Biochemist: What is the starting design, and how does it sit on its target?

The target, a Helicobacter PhoU domain-containing protein: MREVYLTQLEELQTQFNTMLTLTEDCLHYGVCFGKVQKKLEEIQLIVERLVTLEKDIFHSCEILILRQQPVAQDLEFITRTIKQILDLRRIGELSLNSAKIIFQMPRECMLELLEQMAKLLFEMFDAFKQNNLKRVQEIENIMDSCFKQIKEQIAQRLEDSYQNAHWWLEILMLSKYFEKIADHIIAMAHA

The starting design, an 86-residue minibinder: MTAEEYKQARRDLFNLAEANPGDKRAYVRNVLKALLRQIEQEEPTGEINDVRELIEDAVEIFEAILASMVRKAIAAGAGNPTPDDF

Modelled complex:
Amino acid sequence: MREVYLTQLEELQTQFNTMLTLTEDCLHYGVCFGKVQKKLEEIQLIVERLVTLEKDIFHSCEILILRQQPVAQDLEFITRTIKQILDLRRIGELSLNSAKIIFQMPRECMLELLEQMAKLLFEMFDAFKQNNLKRVQEIENIMDSCFKQIKEQIAQRLEDSYQNAHWWLEILMLSKYFEKIADHIIAMAHA
Amino acid sequence: MTAEEYKQARRDLFNLAEANPGDKRAYVRNVLKALLRQIEQEEPTGEINDVRELIEDAVEIFEAILASMVRKAIAAGAGNPTPDDF
Repeated sequence: MREVYLTQLEELQTQFNTMLTLTEDCLHYGVCFGKVQKKLEEIQLIVERLVTLEKDIFHSCEILILRQQPVAQDLEFITRTIKQILDLRRIGELSLNSAKIIFQMPRECMLELLEQMAKLLFEMFDAFKQNNLKRVQEIENIMDSCFKQIKEQIAQRLEDSYQNAHWWLEILMLSKYFEKIADHIIAMAHA
Repeated sequence: MTAEEYKQARRDLFNLAEANPGDKRAYVRNVLKALLRQIEQEEPTGEINDVRELIEDAVEIFEAILASMVRKAIAAGAGNPTPDDF
């Protein structure tokens, strides 16, 4: 009785850790600005696996709740997992969407602030993994300032020249994807 | 309007702006404001709110650019133009 229950909880934890690792891979591959050589198709395949893992983990959580009568602490873990797998899938999807912009963007549209924001996202995800909620919140506050600054830099570039105007709006979209990634990390931290 | 639909509408917008005889930045601002009014009529979901915020930010940027163009025109002695004069 307790052995089957504990085995299923361990399997759930293993699946969740796999999803966590794959999501971090998507983030690093998708927003690395050329430091890691991955094709969009490779990132897409990881995202497809995240979608499958979300379904499988959700099903495992349902089975545990319906059939195993989890104790209060295990129920809290299971329900938190149900919330967090949505966020992990979305971070992966947003990382792929970011890669679609980054891999095609002209070099003259590269802003140093974009690389700084990407590094902050990497640190924010790592802080979440370390359960360092204070650091997650500190990075969110820094990212809020970065989002304001990136809009100002885009406005200045468009005022100076109409050159690449459509790309500056792509960069604005990229910054929104970064903001959404940060929002999902915050949501997971508070789950 | 989905994020992909907005991305396509934006590509179409810049193609049309290239063919437009007026100021391209003013044209883009006007079309972005029209897109904003359109999406504001849609039922607010998470995705719709995200796209709406994106369009709002783009409008804010172009409004700031046109305001600067107006200030520069006034300083150069061009009377009292408005953003719509461009």

Structural biologist: All structures and outcomes here are computed, not measured. The binder's third helix lies along the target's helices, with L54, I61, F62 and I65 against a nonpolar patch that includes target L158, L169, L172 and M173. Salt bridges to target K151, E159, K176 and K180 flank it. The first helix reaches target H166 and E170, while binder K24 and R25 meet the target's loop residue Y162.

Biochemist: Binder L54, in helix 3, touches target L172, M173 and K176. Suppose I claim that L54→I makes a better binder. Do you agree?

Structural biologist: I agree, it is predicted to bind better, and it becomes the parent sequence. Isoleucine trades target L172 for Y177, and helix 1 gains contacts with target M173 and H166. Branching nearer the backbone may fit this spot better.

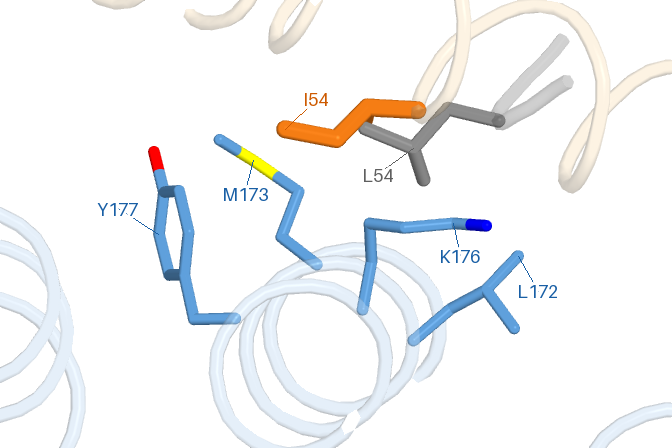
L54→I beside target L172, M173, K176 and Y177, with the old side chain gray, the new one orange and target residues blue. Here and below, any dashes link polar atoms that lie close in one sampled model; the discussion ignores those that don't recur across predictions.

Biochemist: Binder R25, in helix 2, hydrogen-bonds to the backbone of target L158 and E159 and leans on Y162. True or false: R25→E changes binding very little.

Structural biologist: True, in the prediction. Glutamate stays against target Y162 but loses the hydrogen bonds, which suggests they contribute little.

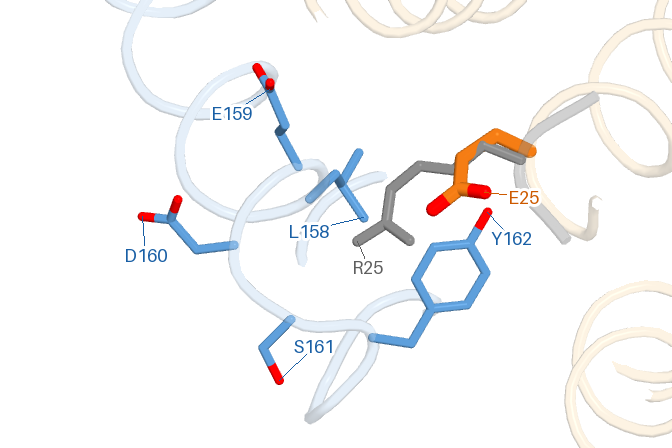
R25→E beside the target stretch from L158 to Y162.

Biochemist: What would you anticipate from R25→Y, replacing that same arginine?

Structural biologist: Essentially no change in predicted binding. Tyrosine touches target Y162 and bonds to the backbone of L158. The position seems tolerant, and the parent sequence keeps arginine.

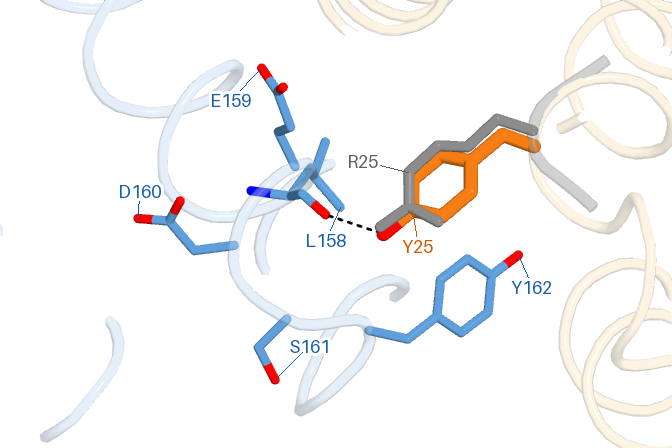
R25→Y beside target L158, E159 and Y162.

Biochemist: Binder K7, in helix 1, forms a salt bridge with target E170 and touches M173. Would you agree that K7→M binds better?

Structural biologist: No, it is modelled as about equal. Methionine keeps the contact with target M173 and gives up the salt bridge, which therefore looks dispensable.

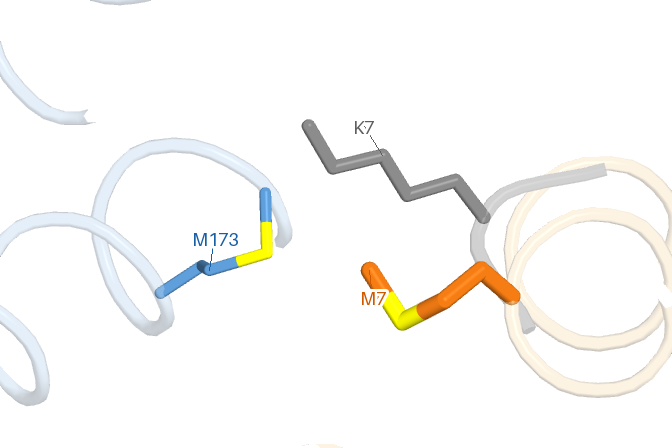
K7→M beside target M173, with the old binder laid onto the new pose.

Biochemist: Binder F62, in helix 3, rests against target L158 and L169. Is it true that F62→V makes little difference?

Structural biologist: It is, computationally. Valine makes no lasting target contact, while binder I61 picks up target I154. Neighboring residues may supply enough packing without the ring.

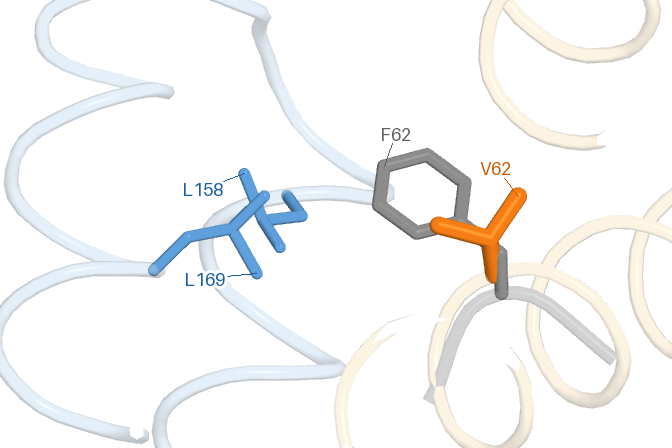
F62→V beside target L158 and L169.

Biochemist: And what do you expect if that ring gives way to methionine, F62→M?

Structural biologist: Much the same predicted binding. Methionine only grazes target Y162, again suggesting that the ring's contacts are not essential. Phenylalanine stays.

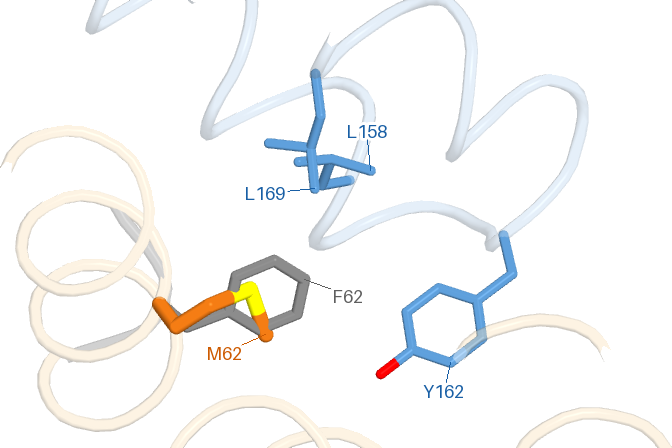
F62→M beside target L158, Y162 and L169.

Biochemist: Binder V70, in helix 3, has no persistent contact with the target. My claim is that V70→A binds better.

Structural biologist: I disagree; the predictions are about level. Alanine doesn't engage the target either, which probably explains it.

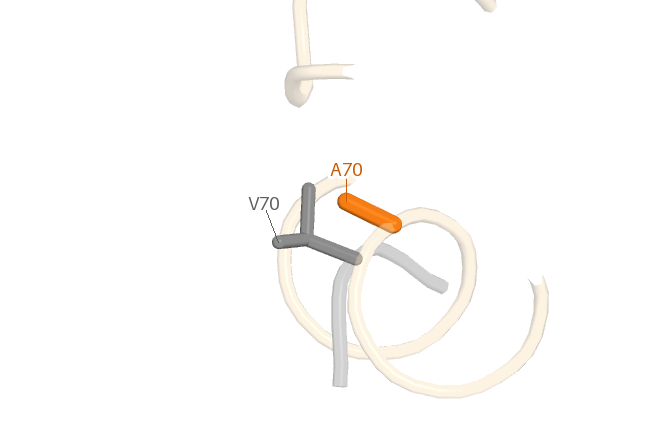
V70→A, with no target residue close enough to be drawn.

Biochemist: Binder R11, in helix 1, touches and hydrogen-bonds to target H166. True or false: R11→H leaves binding much as it is.

Structural biologist: True, as modelled. Histidine has no stable target contact, and binder R10 also loses its bond to target H166, so those bonds appear to matter little.

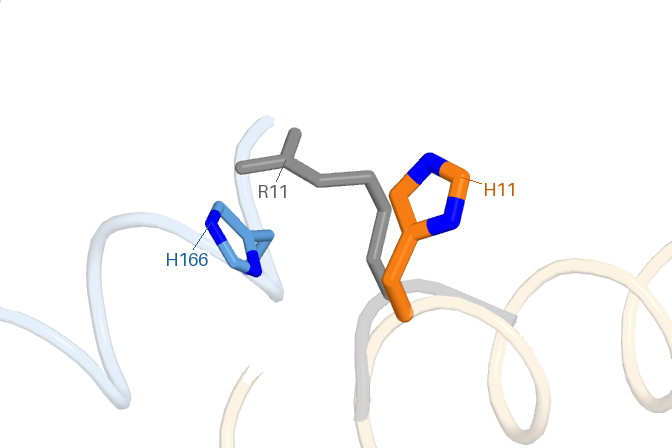
R11→H beside target H166.

Biochemist: Binder R10, in helix 1, lies against target L169 and E170, forms a salt bridge with E170, and hydrogen-bonds to H166 and the L169 backbone. What would you anticipate from R10→L?

Structural biologist: A large predicted improvement, and this variant becomes the parent sequence. Leucine settles against target L169 and M173. Binder R11 now touches target L169 and takes over the pairing with E170, which binder K7 loses. The likely reason is that this nonpolar surface suits an uncharged side chain, since partly burying arginine's charge is costly.

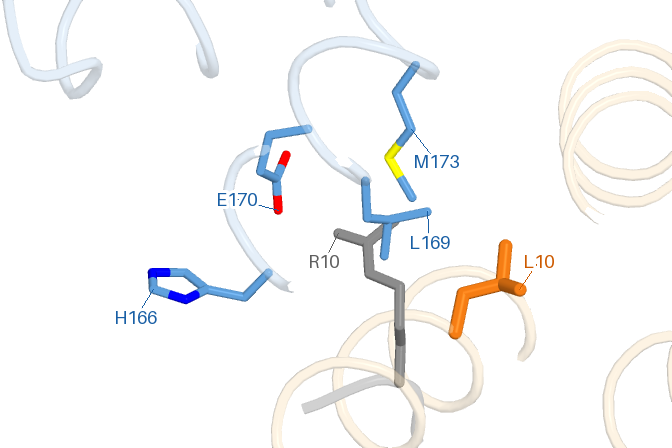
R10→L beside target H166, L169, E170 and M173.

Biochemist: With binder R11 now at target L169 and E170, do you agree that R11→K binds better?

Structural biologist: No, predicted binding is about equal. Lysine retains target L169 without the salt bridge. Binder L10 also loses its contacts with target L169 and M173, so its advantage may owe more to removing arginine than to any particular contact.

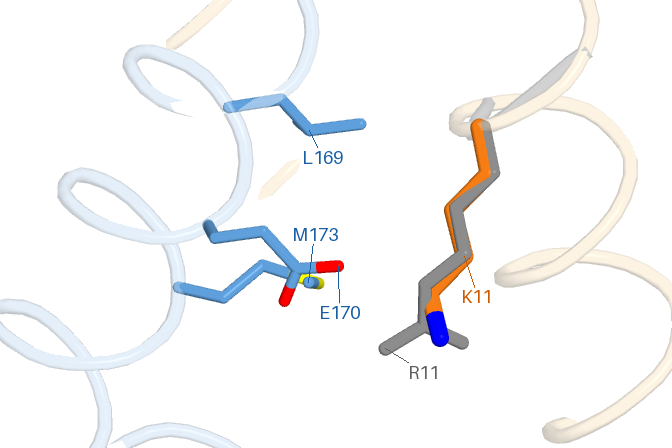
R11→K beside target L169, E170 and M173.

Biochemist: Binder D23, in a loop, just brushes target Y162. True or false: D23→W has little effect.

Structural biologist: True, by the prediction. Tryptophan lies against target Y162 and adds a hydrogen bond through its backbone. The contacts don't explain why that brings no gain.

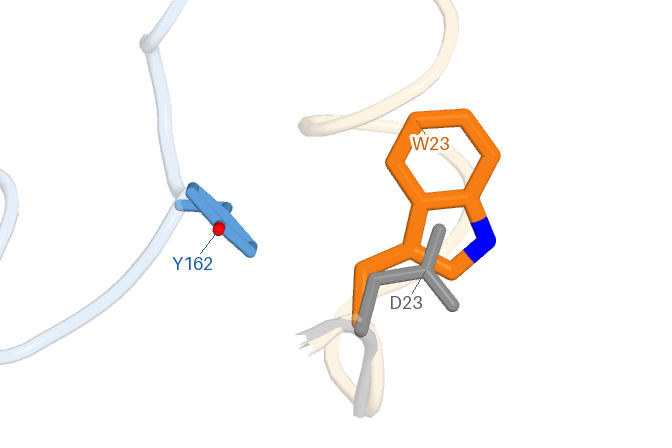
D23→W beside target Y162.

Biochemist: Binder K7 now touches only target M173. What should K7→N do?

Structural biologist: Essentially nothing to computed binding. Asparagine still meets target M173, as binder R11 now does too. Position 7 doesn't seem to need a charge.

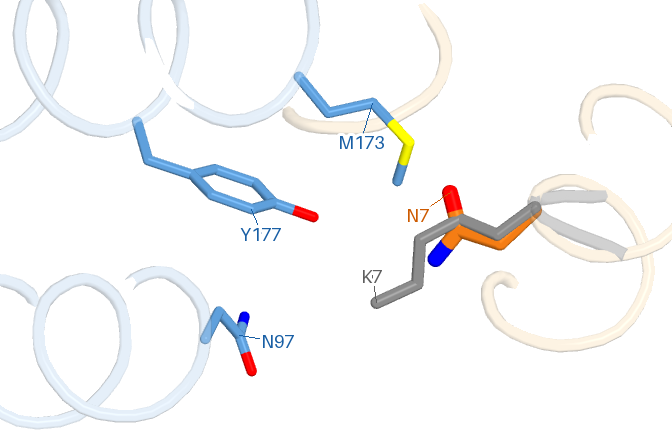
K7→N beside target N97, M173 and Y177.

Biochemist: Binder D57, in helix 3, contacts target F147, K151 and L172, with salt bridges to K151 and K176. Say I claim that D57→M is the better binder.

Structural biologist: I'd disagree; it is predicted to be about equal. Methionine keeps the packing without the salt bridges, and binder I54 gains target L172. Nonpolar contact may offset the lost charge pairing.

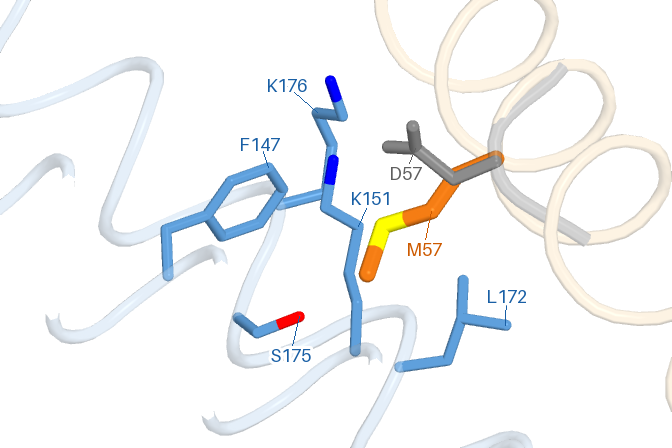
D57→M beside target F147, K151, L172 and K176.

Biochemist: Binder S68, in helix 3, hydrogen-bonds to target E159. True or false: S68→T hardly alters binding.

Structural biologist: True, as predicted. Threonine touches target E159 without the hydrogen bond, which may be worth little where water can compete for it.

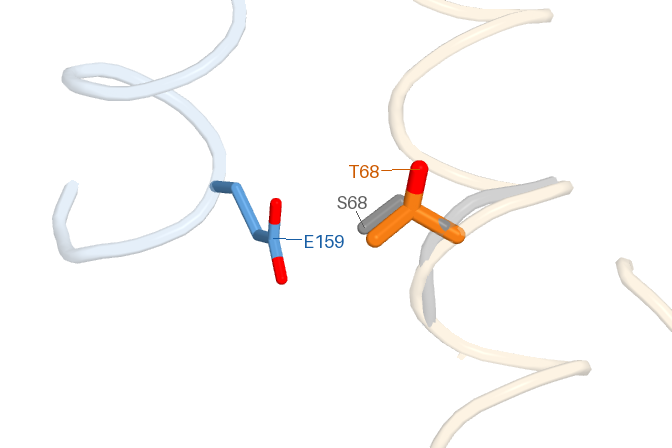
S68→T beside target E159.

Biochemist: Binder L10 sits against target L169 and M173. What do you anticipate from L10→M?

Structural biologist: No real change in expected binding, so leucine stays. Methionine keeps target L169 but loses M173, consistent with nonpolar character mattering more here than exact shape.

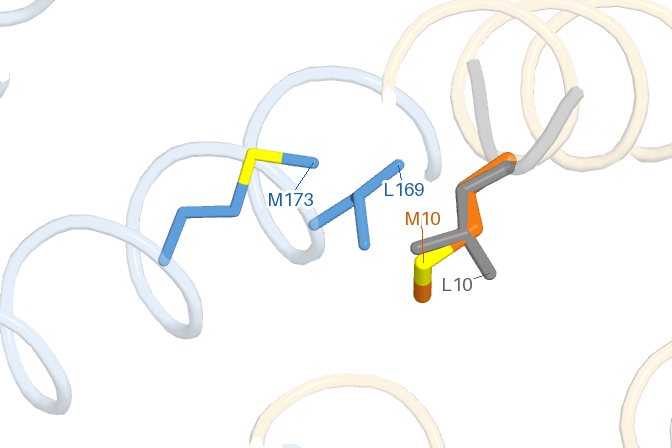
L10→M beside target L169 and M173.

Biochemist: Which design ranks best overall?

Structural biologist: The one carrying just the replacements L54→I and R10→L. It is predicted to bind far better than the start, and its interface is modelled with confidence.

Its sequence: MTAEEYKQALRDLFNLAEANPGDKRAYVRNVLKALLRQIEQEEPTGEINDVREIIEDAVEIFEAILASMVRKAIAAGAGNPTPDDF

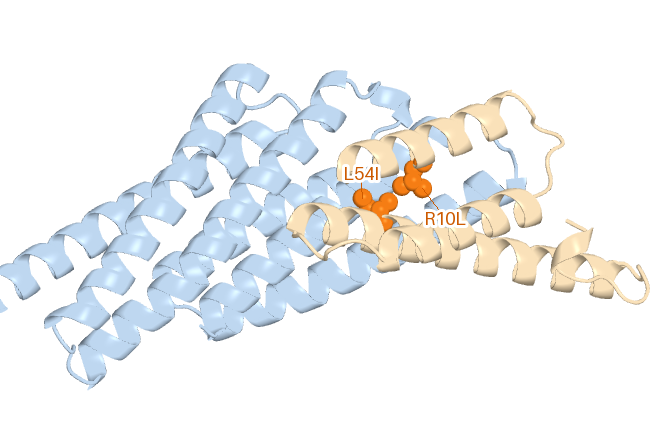
The final complex, with the target pale blue, the binder pale orange and the side chains from R10→L and L54→I as orange spheres.

Biochemist: So what does this target want from a binder?

Structural biologist: The predictions favor nonpolar side chains over the target's L169 and M173 patch. Above all, that means leucine or methionine at binder position 10, avoiding arginine despite its hydrogen bonds and salt bridge. At binder position 54 they favor isoleucine over leucine, facing target M173, K176 and Y177.

Binder F14, I61 and I65 continue the nonpolar face. Around it, binder D50, E53, D57 and E60 pair with target lysines, and binder K72 with target E159. Of these, only D57 is varied, and it tolerates methionine, so the case for the others rests on the modelled structure alone.

Binder positions 7, 11, 23, 25, 62, 68 and 70 accept their replacements with little predicted effect, though only one at a time is examined. Avoid judging a replacement by how many contacts it adds: the predictions favor matching the side chain's polarity and shape to the surface it covers.